# Side-chain swaps in a minibinder for a tail assembly chaperone

The target is the tail assembly chaperone E/41/14-like protein from Pseudonocardiaceae.

Target sequence: MAKTYKFTQYISQAKVEPFPLELDDGQVLQIPAPDGDTVLEIEESRSSRRTLALLCGEHYERVRELVGSAPASVLNALVTDMVDHFGLSPVPPGGSSASLR

Starting minibinder sequence: QYNFLFLQAQFNSYLKYYFPPGLSREQKERLFERAARDFLRQLRRRLRERGDEIDEEAEELMDELYEQARRYFEERYMNQ

Folding the sequences together gives this model.
Amino acid sequence: MAKTYKFTQYISQAKVEPFPLELDDGQVLQIPAPDGDTVLEIEESRSSRRTLALLCGEHYERVRELVGSAPASVLNALVTDMVDHFGLSPVPPGGSSASLR
Amino acid sequence: QYNFLFLQAQFNSYLKYYFPPGLSREQKERLFERAARDFLRQLRRRLRERGDEIDEEAEELMDELYEQARRYFEERYMNQ
Repeated sequence: MAKTYKFTQYISQAKVEPFPLELDDGQVLQIPAPDGDTVLEIEESRSSRRTLALLCGEHYERVRELVGSAPASVLNALVTDMVDHFGLSPVPPGGSSASLR
Repeated sequence: QYNFLFLQAQFNSYLKYYFPPGLSREQKERLFERAARDFLRQLRRRLRERGDEIDEEAEELMDELYEQARRYFEERYMNQ
């Protein structure tokens, strides 16, 4: 009768696909999704450097070098795509069917 | 104290759910205002749940998030 939410259901449904980032030399980095503790640490951080480090994990130094020599808008666009890919933003009720009302 | 980079990335990602192809400029503008209002209302609620007072710093954060989201919206959705 009462609905029970099973934690193992969330694990089995979790999206775990890495973020594939092709670099300027054609190499493709496979950046794994952050775990829950990492996301909490990102939310507590006030540092853009720390946020990038937490998102990129072991790939941080390679990514930092590239974004550090690029216009600042590149960092914003990259992090936007990572957040979108990993599903780290709220989703509006009803998805993309938002009314024009 | 706020993670501006992460919050603006979340806001920009949130906007993707509002803009199917084929919308008029007026429809896009109306949907942007709705999306921005909804996102910022959720953020305000989360700050209050953390025990944060909605002070001058928090209001400045929300204003800056709105302005960056408007620039992103105009670059990505209005100029297509």

Nothing here is measured in the lab: every structure and every effect on binding is a computational prediction.

Round 1. The first swap puts glutamate in place of Arg34, on the binder's second helix, where the arginine has no lasting contact with the target. The complex is predicted to form about as readily as before, so the starting design remains the template, the best design so far and the one each round builds on. Glu34 only grazes target Ser97, and binder Leu31 loses touch with target Leu100. Neither this charge nor that contact seems to matter much.

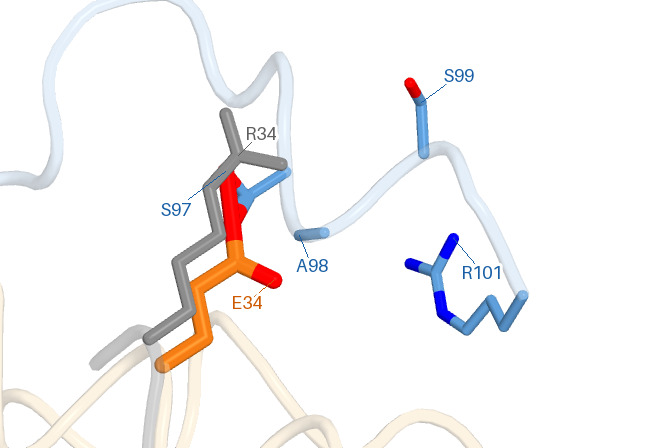
Glutamate (orange) in place of binder Arg34 (gray), with target Ser97, Ala98, Ser99 and Arg101 in blue. These views use one predicted model apiece and draw its polar contacts as dashes; only those that persist from model to model count as bonds in the text.

Round 2. Glutamate in place of Arg34 now comes with arginine in place of Asp63, on the binder's third helix. Neither original residue holds on to the target. The pair is binding-neutral in the prediction, and the template stays. Binder Leu31 again leaves target Leu100, and neither new side chain finds a steady partner, which probably explains why both charge reversals are tolerated.

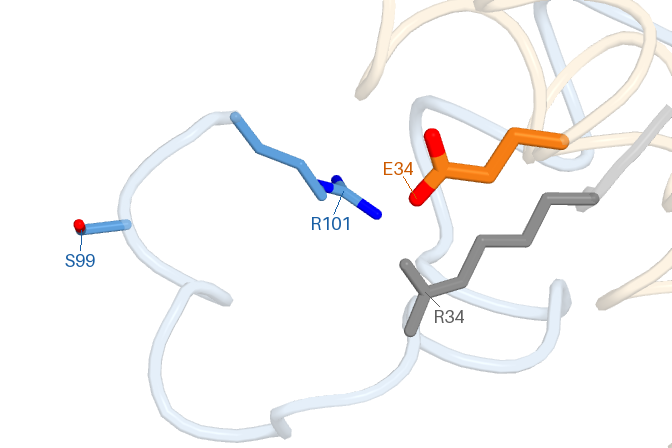
Glutamate in place of binder Arg34, with target Ser99 and Arg101.

Round 3. Isoleucine goes in place of Ala9, whose methyl group on the binder's first helix nestles against target Val79, Thr80 and Val83. If the binder takes on this swap, its engagement with the target is expected to be severely impaired, so alanine stays. The variant cannot be placed on the target with confidence. A likely reason is that the helices meet too closely here to admit a larger, branched side chain.

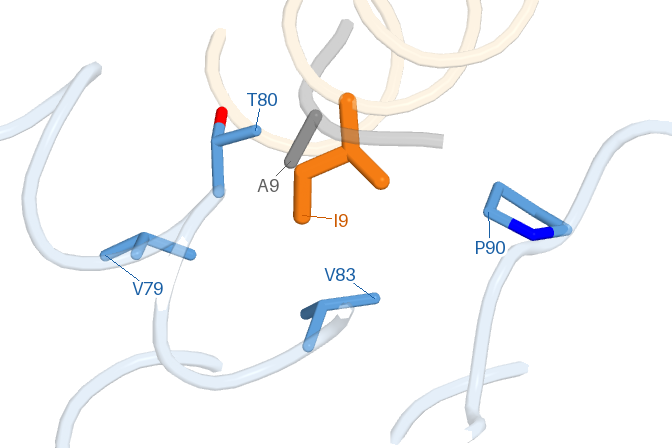
Isoleucine in place of binder Ala9, with target Val79, Thr80, Val83 and Pro90.

Round 4. Next is leucine in place of Arg50, a residue on the binder's second helix with no stable target contact. With this swap, predicted binding weakens sharply, and it is dropped. The leucine has no steady partner either, while binder Tyr17 picks up a contact with target Ser96. The contacts do not explain the loss.

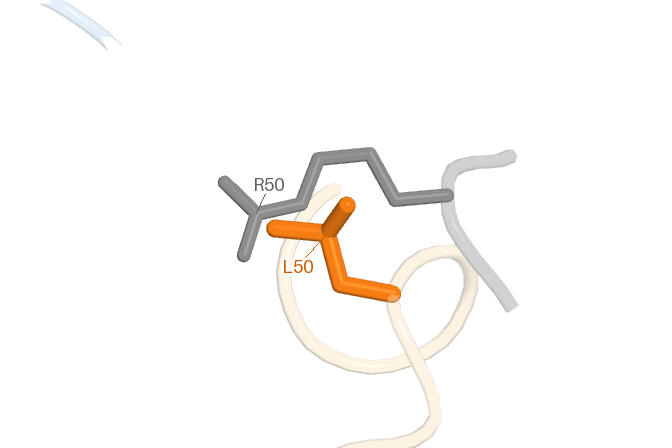
Leucine in place of binder Arg50, with no target residue near enough to show.

Round 5. The binder's opening loop takes glutamate in place of Gln1 and aspartate in place of Tyr2. Both original residues brush target Arg46, and the tyrosine also brushes Ser45. The variant is predicted to associate less readily than the template and is set aside. Asp2 does form a salt bridge with target Arg46, which Glu1 only skims. However, binder Arg50 now lies near that same positive charge, and target Thr51 trades binder Leu5 for Phe6. Repulsion and shifted packing may outweigh the new bridge.

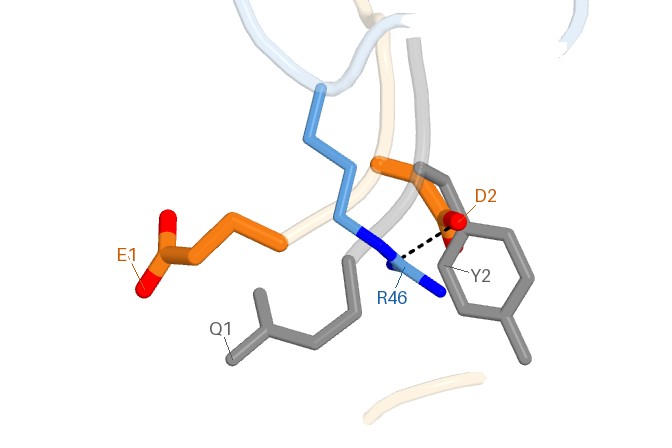
Aspartate in place of binder Tyr2 and glutamate in place of Gln1, with target Arg46.

Round 6. Phenylalanine in place of Tyr14 removes a hydroxyl from a ring on the binder's first helix that rests on target Pro90 and Pro92. Upon this swap, the complex is predicted to form more readily, and the variant becomes the template. Phe14 keeps both prolines, adds target Val91, and hydrogen-bonds through its backbone to target Ser89. Binder Gln42 gains a hydrogen bond to the Val91 backbone, while binder Leu31 leaves target Leu100. A plain aromatic ring probably suits this nonpolar stretch of loop better than one with a polar tip.

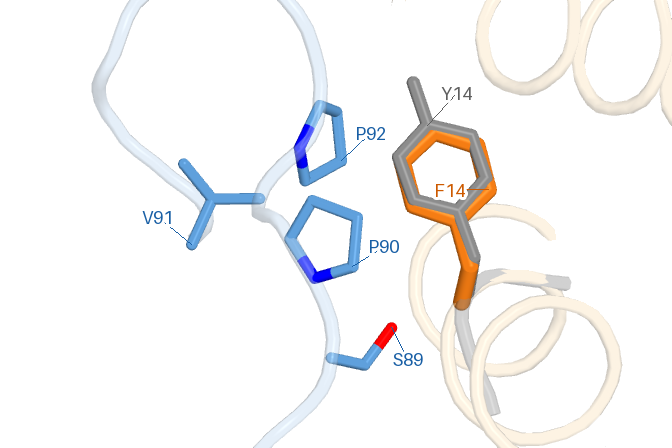
Phenylalanine in place of binder Tyr14, with target Ser89, Pro90, Val91 and Pro92.

Round 7. The binder's first helix takes serine in place of Gln8 and asparagine in place of Gln10. Gln8 hydrogen-bonds to target Asn76, while Gln10 bonds to the target's Leu88 backbone and Ser89 and lies against Pro90. Together the swaps are a large loss for predicted binding, and both glutamines stay. Ser8 hardly reaches target Asn76 and Thr80, and Asn10 keeps only Pro90. Other contacts shift too: binder Phe6 leaves target Leu88, and binder Arg76 pairs with target Asp81. The shorter side chains probably cannot span the original hydrogen bonds, though the cost of each swap cannot be separated.

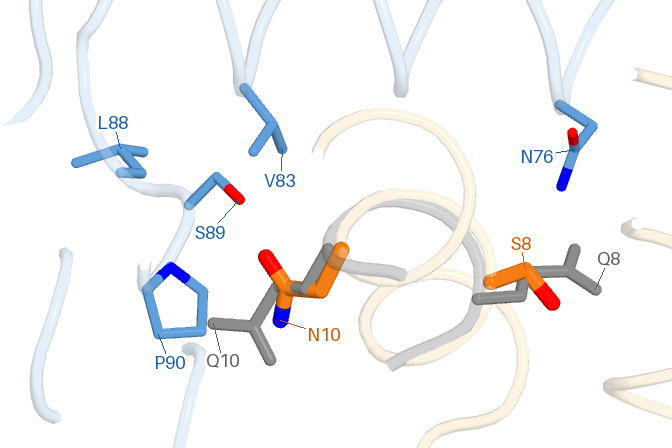
Asparagine in place of binder Gln10 and serine in place of Gln8, with target Asn76, Val83, Leu88, Ser89 and Pro90.

Round 8. Tyrosine goes in place of Arg41, which makes glancing contact with target Pro93 from the binder's second helix. With the tyrosine, engagement is expected to be preserved, and the template is unchanged. Tyr41 makes no lasting target contact, suggesting that this position contributes little to the interface.

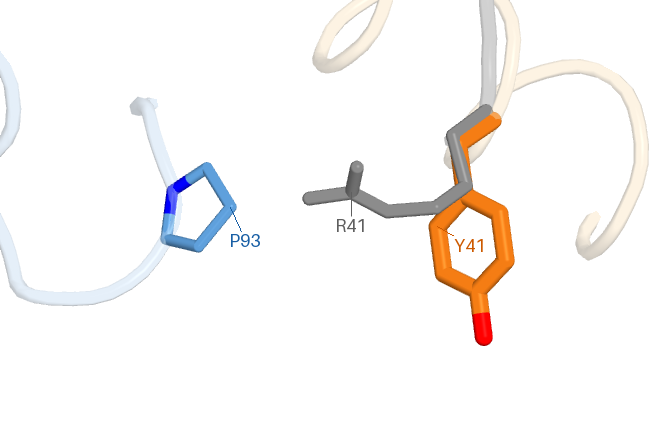
Tyrosine in place of binder Arg41, with target Pro93.

Round 9. This round puts asparagine in place of Leu5 and arginine in place of Asn12, both on the binder's first helix. Leu5 sits among target Ser48, Thr51, Leu75 and Val79, and Asn12 hydrogen-bonds to target Thr80. With these swaps, modelled binding weakens greatly, and neither is kept. Asn5 touches target Ser48 and bonds to Asn76 but gives up the rest of the leucine's patch, and binder Gln8 loses its own bond to Asn76. Arg12 meets Thr80 without a hydrogen bond. Lost hydrophobic packing is a plausible cause, although either swap could contribute.

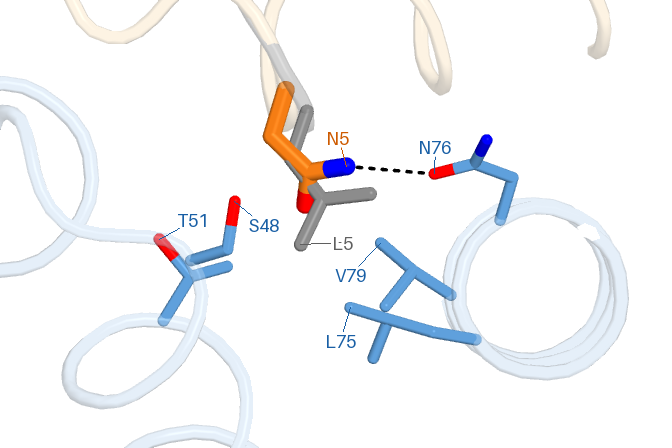
Asparagine in place of binder Leu5, with target Ser48, Thr51, Leu75, Asn76 and Val79.

Round 10. The binder takes serine in place of Asn3 and methionine in place of Arg41. From the opening loop, Asn3 hydrogen-bonds to target Thr51 and the backbone of Ile42 and Ser45, whereas Arg41 just skims target Pro93. The variant is computed to associate less readily than the template, which stays. Ser3 still bonds to Thr51 and Ser45 and touches target Ser47, but the Ile42 bond is gone. Met41 has no steady partner. As in round 5, binder Arg50 nears target Arg46, and Thr51 trades binder Leu5 for Phe6. Since position 41 tolerates tyrosine, the serine is the likelier cause.

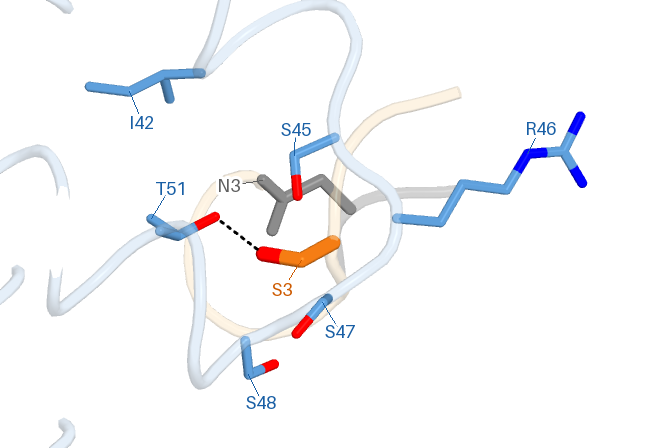
Serine in place of binder Asn3, with target Ile42, Ser45, Arg46, Ser47, Ser48 and Thr51.

Round 11. Threonine in place of Phe14 and valine in place of Tyr18 change the binder's first helix where it meets the target's proline-rich loop. Phe14 covers target Pro90 through Pro92, and Tyr18 leans on Pro92. Upon these swaps, the complex is predicted to form less readily, so both rings stay. Thr14 only grazes the loop, and Val18 has no stable contact. Binder Gln8, Asn12 and Ser13 lose their existing hydrogen bonds, though new ones join binder Ser13 to target Ser89 and binder Tyr17 to target Asp84. Small branched side chains probably lack the broad faces that stack well on prolines.

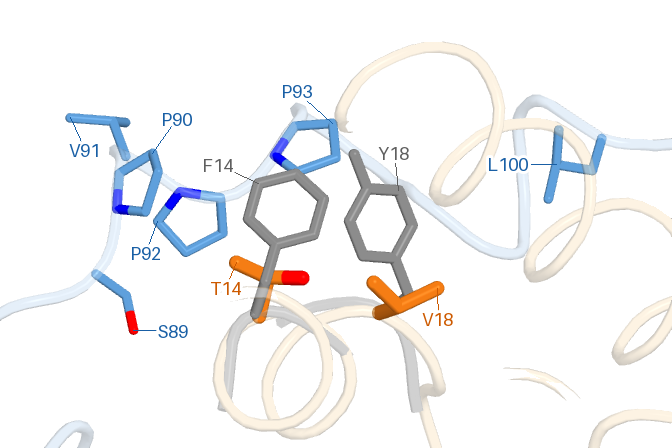
Threonine in place of binder Phe14 and valine in place of Tyr18, with target Ser89 through Pro93 and Leu100.

Round 12. Arginine goes in place of Tyr17, another ring on the binder's first helix that lies against target Pro92. The swap is a loss for predicted binding and is not carried forward. Arg17 still touches Pro92 and adds a salt bridge to target Asp84 and a hydrogen bond to its backbone, while binder Gln42 loses its bond to target Val91. Polar contacts must compete with water, so they may not repay the loss of the ring.

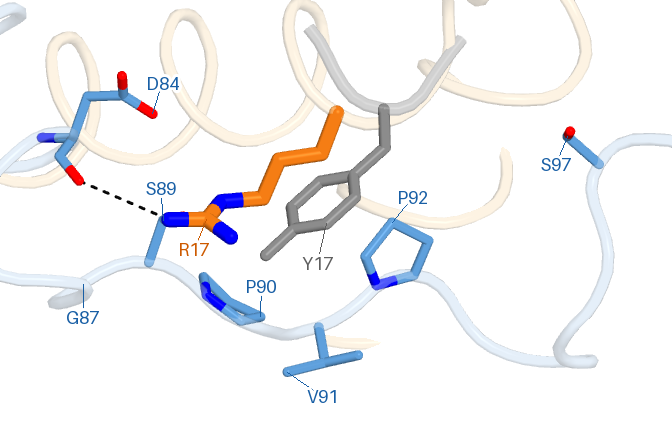
Arginine in place of binder Tyr17, with target residues including Asp84, Pro90, Val91 and Pro92.

Round 13. The binder's second helix takes glutamate in place of Gln27 and tryptophan in place of Gln42. Gln27 has no regular target contact, and Gln42 hydrogen-bonds to the backbone of target Val91. If the binder takes on both, its engagement is expected to be enhanced, and this variant becomes the template. Trp42 gives up the hydrogen bond and settles on target Pro90, which binder Gln10 no longer touches. Binder Arg46 gains a salt bridge with target Glu43, while Glu27 finds no partner on the target. The large ring against proline is a plausible source of the gain, but neither swap is tested alone.

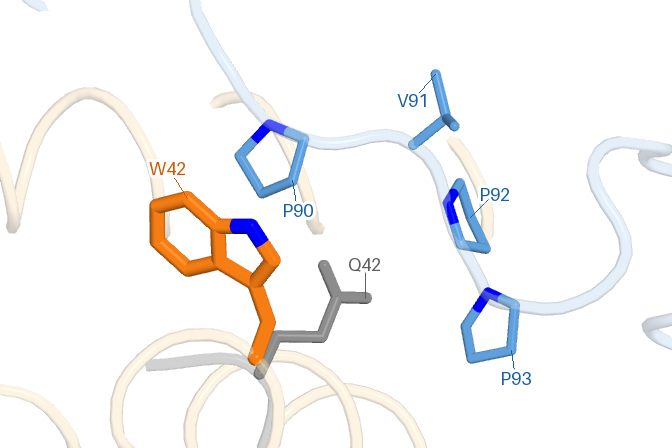
Tryptophan in place of binder Gln42, with target Pro90, Val91, Pro92 and Pro93.

Round 14. In the binder's loops, glycine goes in place of Gln1, which lightly touches target Arg46, and glutamine in place of Leu23, which has no steady target contact. With these swaps, computed binding holds steady, and the template stays. Gly1 hydrogen-bonds to target Arg46 through its backbone, binder Leu5 adds a contact with target Asn76, and Gln23 remains unengaged. A bond at a flexible chain end may be worth little.

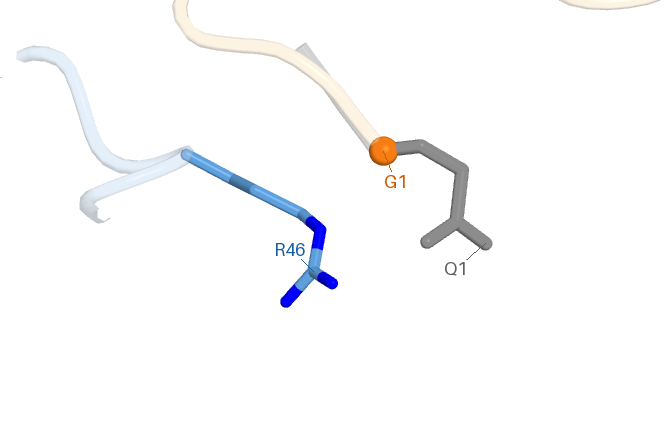
Glycine in place of binder Gln1, with target Arg46.

Round 15. Alanine in place of Tyr17 puts a methyl group where the binder's ring rests on target Pro92. The variant is predicted to associate less readily than the template, so tyrosine stays. Ala17 still touches Pro92, but has far less surface to offer. Alongside round 12, this suggests that reaching the proline is not enough and that the aromatic face matters.

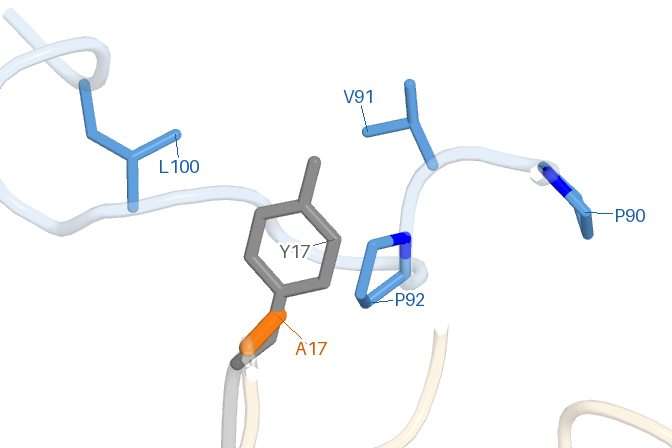
Alanine in place of binder Tyr17, with target Pro90, Val91, Pro92 and Leu100.

Round 16. Valine goes in place of Phe6, whose ring extends from the binder's first helix to target Ile42, Glu43, Val83 and Leu88. Upon this swap, the complex is predicted to form far less readily, and the template stays. Val6 meets only target Thr51, which binder Leu5 loses. Binder Asn3 loses its bond to target Ile42, and binder Gln8 shifts its bond to the backbone of target Asn76. Valine is probably too short to fill the ring's pocket, which unsettles its neighbours too.

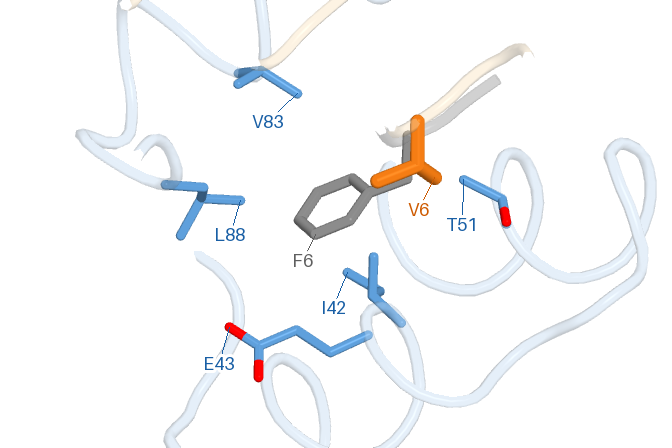
Valine in place of binder Phe6, with target Ile42, Glu43, Thr51, Val83 and Leu88.

The best design overall is the template from round 13, with phenylalanine in place of Tyr14, glutamate in place of Gln27 and tryptophan in place of Gln42. It is predicted to bind far better than the starting design, and its interface is modelled with confidence.

Final sequence: QYNFLFLQAQFNSFLKYYFPPGLSREEKERLFERAARDFLRWLRRRLRERGDEIDEEAEELMDELYEQARRYFEERYMNQ

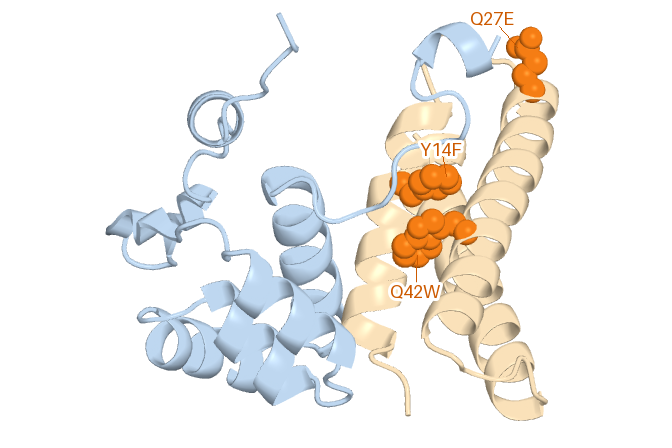
The whole final complex, with the target in pale blue, the binder in pale orange and the side chains that differ from the start as orange spheres.

The predictions favor a binder whose first helix fits closely against the target's helices. That means a hydrophobic leucine at binder position 5 for target Leu75 and Val79, a large ring at 6 for target Ile42, Val83 and Leu88, and a small alanine at 9. Around this core they favor polar side chains with enough reach: binder Asn3 for the target backbone at Ile42 and Ser45, Gln8 for target Asn76, Gln10 for the target's Leu88 backbone, and Asn12 for target Thr80. The evidence for these polar residues and for Leu5 comes from paired swaps. Binder Ser13 and Lys16 engage target Asp84 but are never varied.

Along the target's Pro90 to Pro92 loop, the predictions favor aromatic side chains: phenylalanine at binder position 14, tyrosine at 17, and probably tyrosine at 18 and tryptophan at 42, with Phe39 also touching. They argue against shrinking the rings at the interface, enlarging position 9, making position 5 polar or trading a ring for a salt bridge. Peripheral binder positions such as 34, 41 and 63 tolerate the swaps that test them most directly, but Arg50 is best left alone despite having no steady contact with the target.